Interviewer: The target is a UspA domain-containing protein from Motiliproteus: MSKNILLPVDPQEPELVNKALNMAVTQAREQNATLHVLTVLPGFNNPMVASYFPEDAMKQALKTASEKLSSYLEENAPSDIQVQLHAQSGNPYKQILKLAEKLKAELIVIPSRKRNRVDQVLLGSVTAKVVERASCSVLVVRA

The starting minibinder is: MLEKILKIVEEIVKEDPYAIIKFYFAFKDKNGDPIEVILAVNPKYMTPEESAEAIYRVLKLGQ

Designer: Every structure and outcome here comes from prediction, with no laboratory measurement.

Interviewer: The first round is E36L/I38S/V58I. In the binder's second strand, E36 forms salt bridges with target K114 and R142, and I38 touches R142. V58, in the second helix, meets target L139. Does binding survive intact?

Designer: No, it is predicted to weaken, so the start remains the parent sequence. Backbone pairing and the L139 contact persist, but both strand side chains lose their partners, which may explain the drop.

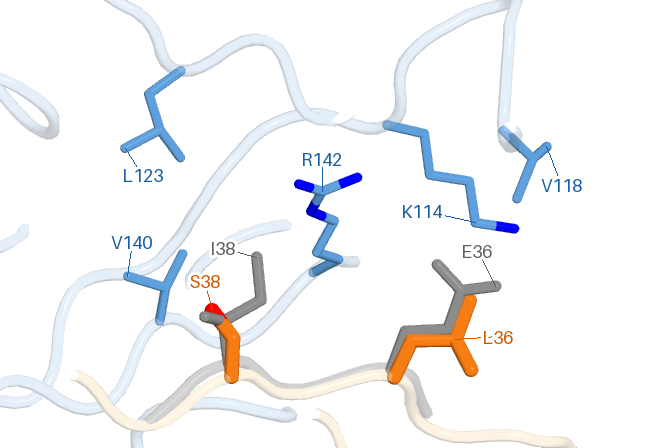
E36L/I38S near target K114, V140 and R142, with old side chains gray, new ones orange and target residues blue. Here and below, any dashes link polar atoms that lie close in one sampled model; the text goes by what most predictions agree on, which may be fewer bonds.

Interviewer: Second-strand I35 touches target K19 and M23, A40 meets target V131, and helical R57 reaches target Q27 and Q31. Would I35F/A40R/R57K bind more weakly or more strongly?

Designer: Much more weakly, the prediction suggests, and no reliable pose emerges. Arginine may not fit alanine's space.

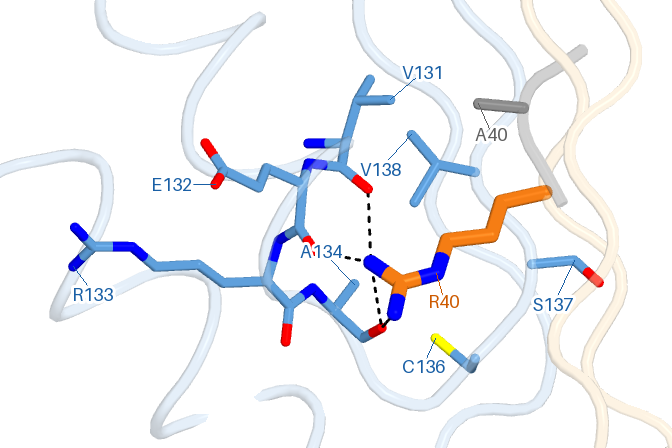
A40R near target V131 and V138.

Interviewer: First-strand Y24 grazes target D119, and loop residue N42 brushes target E132 and A134. How would Y24F/N42D change the interaction?

Designer: It would likely weaken it. The binder's placement becomes uncertain, and such faint contacts don't explain why.

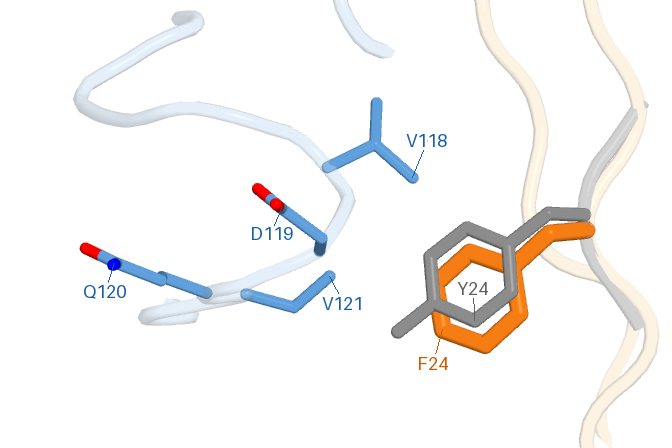
Y24F near target D119, Q120 and V121.

Interviewer: Loop residue I20 rests on target V131 and E132, strand residue V37 on target M23, L139 and V141, and loop residue L61 on target T26. Does I20V/V37R/L61N leave binding intact?

Designer: No, predicted binding suffers badly, with no dependable pose. Putting arginine's charge against a hydrophobic patch is one plausible cause.

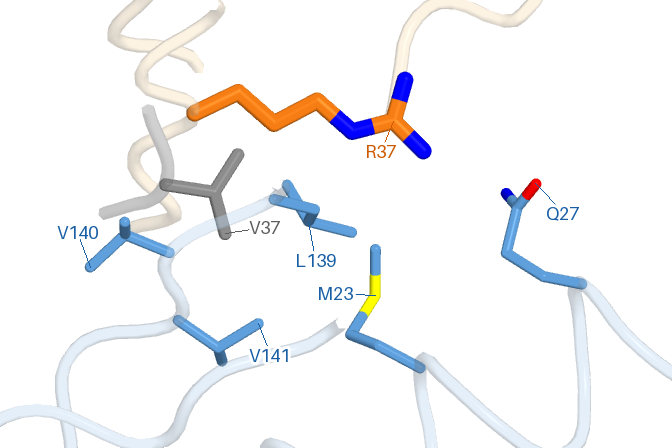
V37R near target M23, L139 and V141.

Interviewer: Should A40G/L61F, changing the side chains against target V131 and T26, go into affinity maturation?

Designer: Yes, it boosts predicted binding and becomes the parent sequence. G40 loses target V131 but keeps its backbone bond to V138. F61 covers target M23 as well as T26, so the larger ring may outweigh that loss.

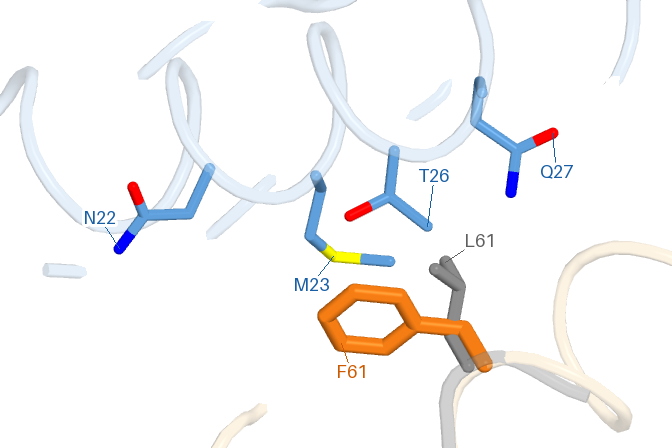
L61F near target M23 and T26.

Interviewer: Binder Y24 now touches target V121, while second-strand P34 has a backbone hydrogen bond to target K19. Does binding rise after Y24R/P34F?

Designer: No, it falls steeply in the prediction. Without a trustworthy pose, the cause stays unclear.

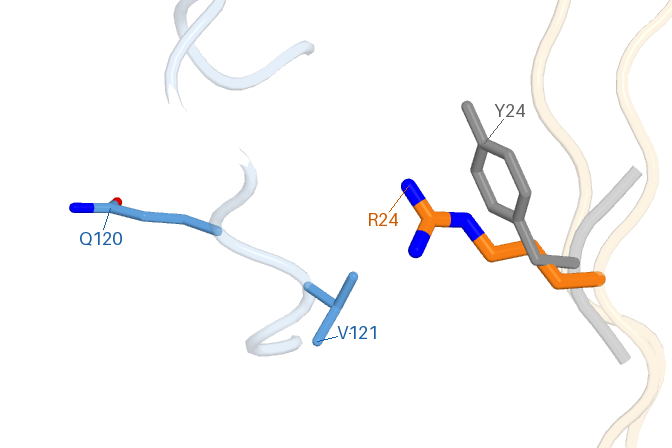
Y24R near target Q120 and V121.

Interviewer: The binder's terminal M1 has no steady contact, G40 pairs with target V138, and its strand neighbour V41 touches target S137. Does binding survive M1E/G40A/V41A?

Designer: Yes, and it is predicted to improve, making this the parent sequence. E1 and A41 make no lasting contacts, but binder A40 and I20 both regain target V131. The restored methyl plausibly fills a small gap.

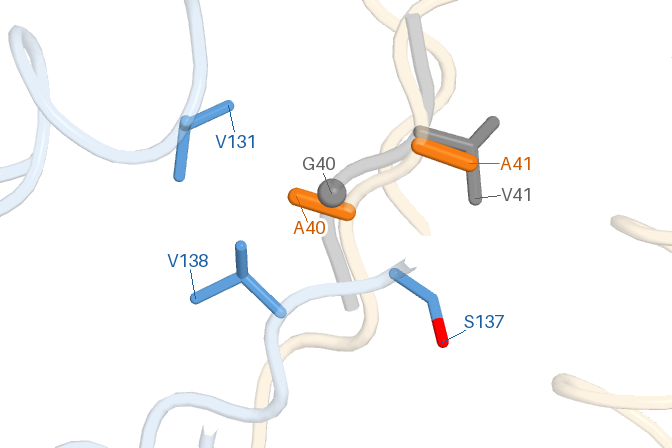
G40A/V41A near target V131, S137 and V138.

Interviewer: P34 bonds to target K19, and loop residue Y45 lies across target R133, A134 and S135. Would P34R/Y45F be weaker than the parent sequence, or stronger?

Designer: Probably neither. Computed binding is roughly equal, so the parent sequence stays. The contacts persist, suggesting they need neither proline's ring nor tyrosine's hydroxyl.

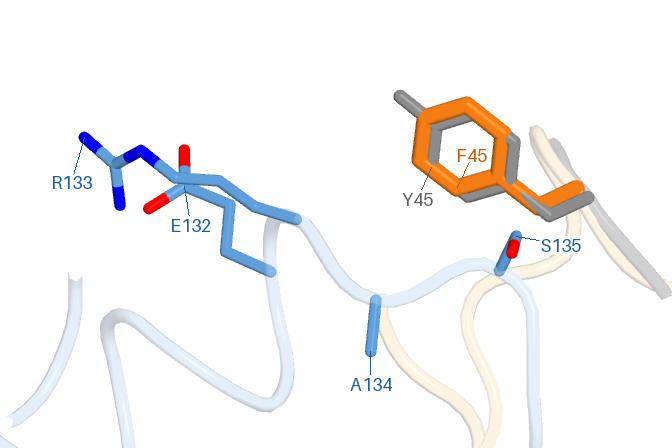
Y45F near target R133, A134 and S135.

Interviewer: I38 touches target V121 and pairs with V140, while R57 contacts target Q27, E30 and Q31. What would I38D/R57K do to the interaction?

Designer: It is expected to weaken it. D38 gains a salt bridge to target R142, but puts charge against nonpolar V121. K57 loses target Q27 and E30 and approaches the target's similarly charged K3. Either edit could be costly.

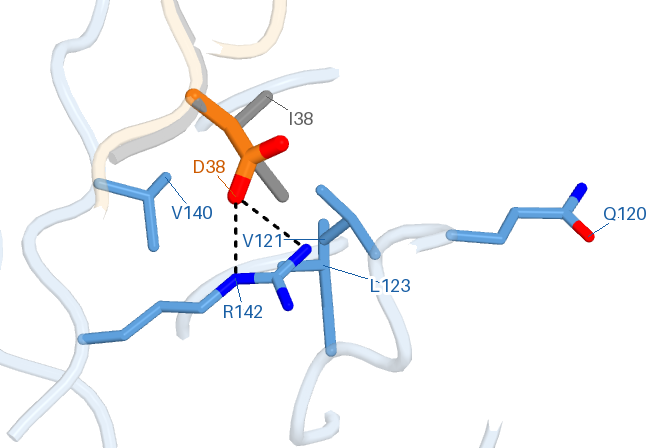
I38D near target V121, V140 and R142.

Interviewer: First-strand K22 skims target V121 and L123, and E36 lies against target R142. Does K22R/E36Q leave binding intact?

Designer: No, it impairs modelled binding. R22 only grazes target L123, and Q36 keeps just the backbone bond to R142. Removing a negative charge beside that arginine may be responsible.

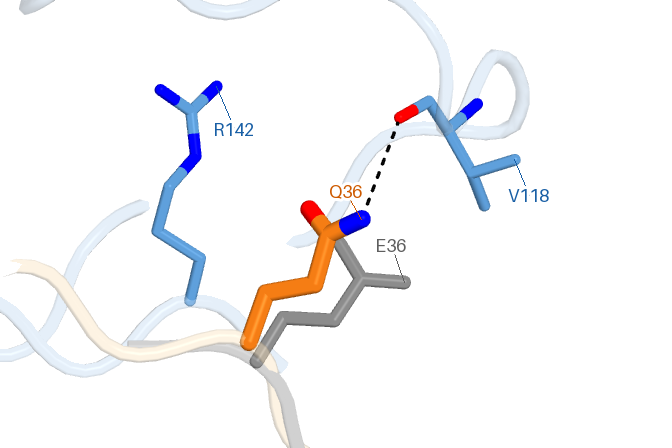
E36Q near target V118 and R142.

Interviewer: K22Y/F61L changes that same lysine and the ring covering target M23 and T26. Should it be carried forward?

Designer: No, it undermines predicted binding. Y22 gains target V131, but L61 loses target M23, suggesting that leucine covers this helix less well.

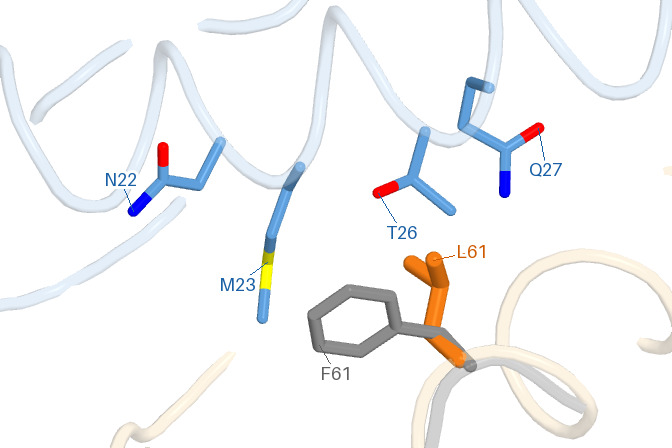
F61L near target M23 and T26.

Interviewer: Y24 now meets target Q120, E36 meets target R142, and Y45 spans target R133 to S135. Does binding rise with Y24E/E36P/Y45F?

Designer: No, it is predicted to fall. E24 has no steady partner and F45 loses target A134. P36 retains its contacts, though proline may strain the strand. Y45F appears tolerable alongside P34R, making the other two edits likelier causes.

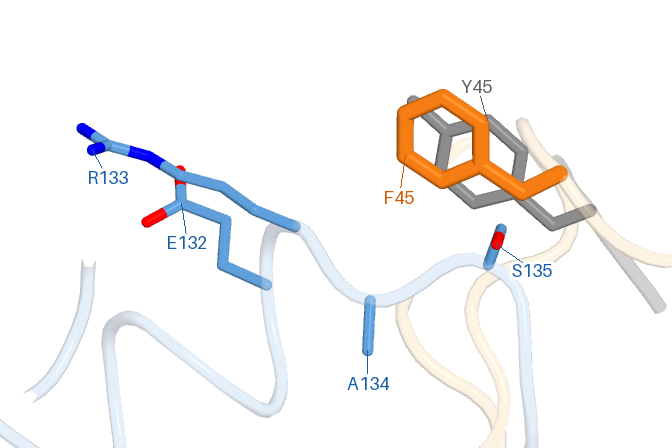
Y45F near target R133, A134 and S135.

Interviewer: First-strand F25 has no steady target contact, and P34 has its backbone bond to target K19. Does binding survive F25K/P34D?

Designer: Yes, and computed binding improves, so this becomes the parent sequence. Neither edited residue adds a contact. Elsewhere, binder F27 gains target M23, and F61 trades target T26 for Q27 and L139. The benefit may be indirect repacking.

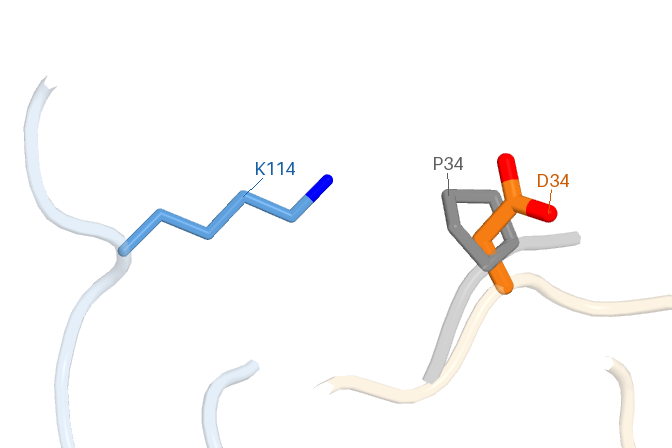
P34D near target K114.

Interviewer: D34 keeps that K19 bond, and V37 sits on target L139 and V141. Would D34M/V37M bind more weakly or more strongly?

Designer: Far more weakly, by prediction. M34's backbone bond moves to target K114, M37 swaps target V141 for M23, and binder F61 loses target Q27 and L139. A longer side chain at 37 may crowd that ring.

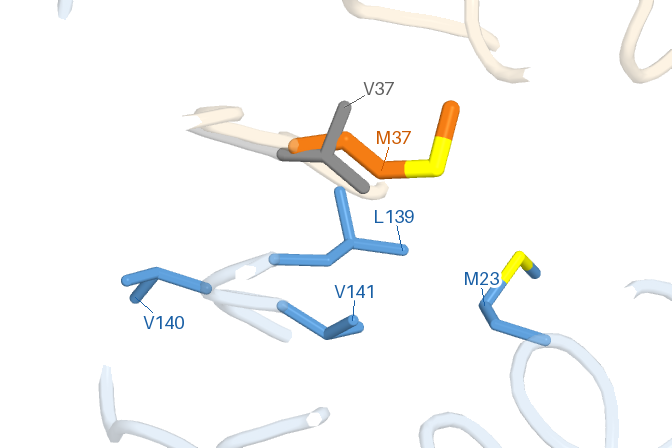
V37M near target M23, L139 and V141.

Interviewer: I20 touches target V131, while A54, in the second helix, scarcely reaches target S137. How would I20L/A54R change the interaction?

Designer: It would weaken it, as modelled. L20 keeps its contact, and R54 hydrogen-bonds to target Q31 and touches L107 and S137. These added contacts don't explain the decline.

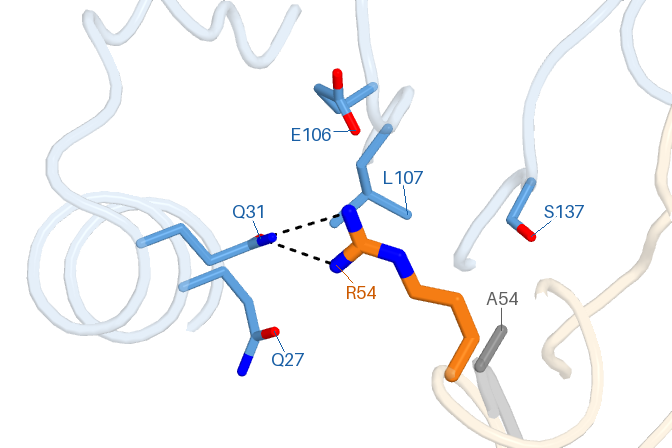
A54R near target Q31, L107 and S137.

Interviewer: Y24 touches target Q120, I38 meets target V121 and V140, and loop residue P43 has no stable partner. Does Y24P/I38D/P43A leave binding intact?

Designer: No, predicted binding is severely impaired, and the pose is unreliable. Proline could disrupt the first strand, while aspartate again replaces a hydrophobic side chain.

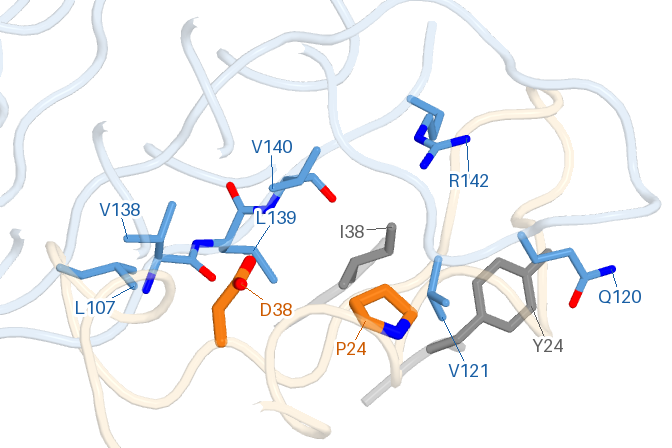
I38D and Y24P near target Q120, V121 and V140, with the variant overlaid on the parent sequence's pose.

Interviewer: D34 bonds to target K19, loop residue M46 touches target C136 and S137, and F61 covers target M23, Q27 and L139. Should D34E/M46D/F61L go into affinity maturation?

Designer: No, it greatly undermines predicted binding. E34's backbone bond switches to target K114, D46 hydrogen-bonds to target S137 but loses C136, and L61 retains only target M23. Lost packing probably outweighs the salt bridges gained elsewhere.

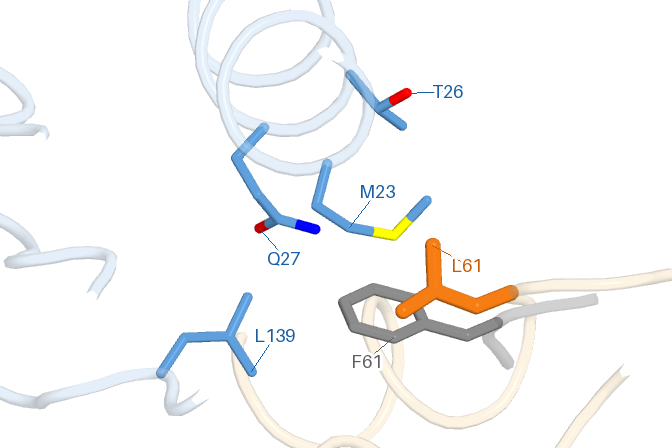
F61L near target M23, Q27 and L139.

Interviewer: First-strand F27 rests on target M23, and D34 bonds to target K19. Does binding rise after F27M/D34H?

Designer: No, computed binding falls sharply. The binder shifts, neither new residue holds a contact, and binder F61 loses target Q27 and L139. The original pair may help seat the binder.

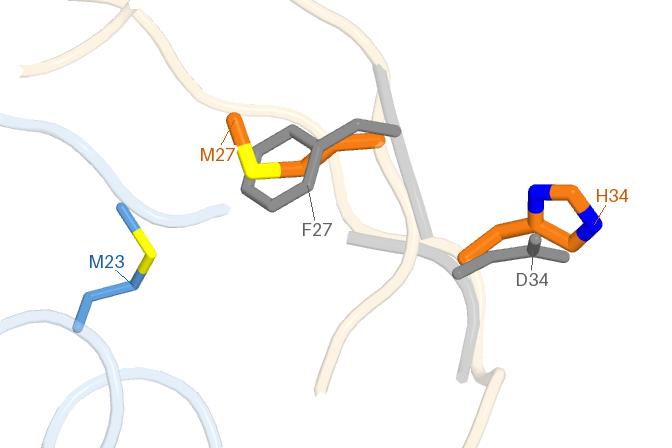
F27M/D34H near target M23.

Interviewer: Which design comes out best overall?

Designer: The one carrying M1E/F25K/P34D/V41A/L61F, which has a confidently modelled interface and is predicted to bind far better than the start: ELEKILKIVEEIVKEDPYAIIKFYKAFKDKNGDDIEVILAANPKYMTPEESAEAIYRVLKFGQ

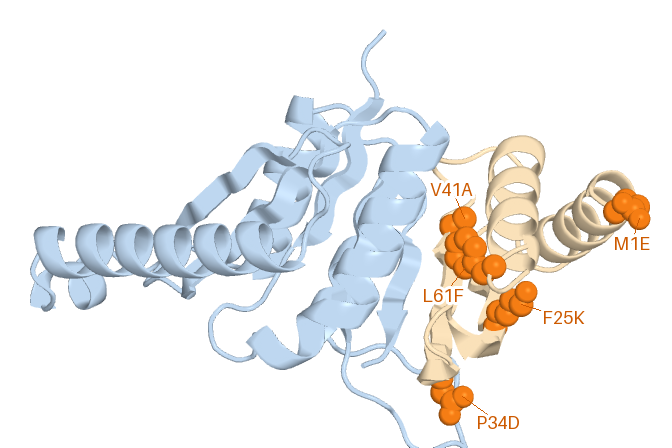
The final complex, with the target pale blue, the binder pale orange and side chains differing from the start as orange spheres.

Interviewer: What does this target want from a binder?

Designer: The predictions favor a strand whose positions 36, 38 and 40 pair backbone to backbone with target R142, V140 and V138. Along it, they prefer glutamate at 36 beside target R142, compact valine at 37 on target L139 and V141, hydrophobic isoleucine at 38 against target V121, and small alanine at 40 against target V131.

Around that strand, they favor phenylalanine at 61 across target M23, Q27 and L139, another at 27 on M23, and aspartate at 34. An aromatic ring at 45 and methionine at 46 cover the target's R133 to S137 stretch.

They disfavor proline at 24 or 36, long side chains at 37 or 40, and charges replacing nonpolar contacts, even when a salt bridge results. Because the edits always come in groups, each single-position preference remains an inference.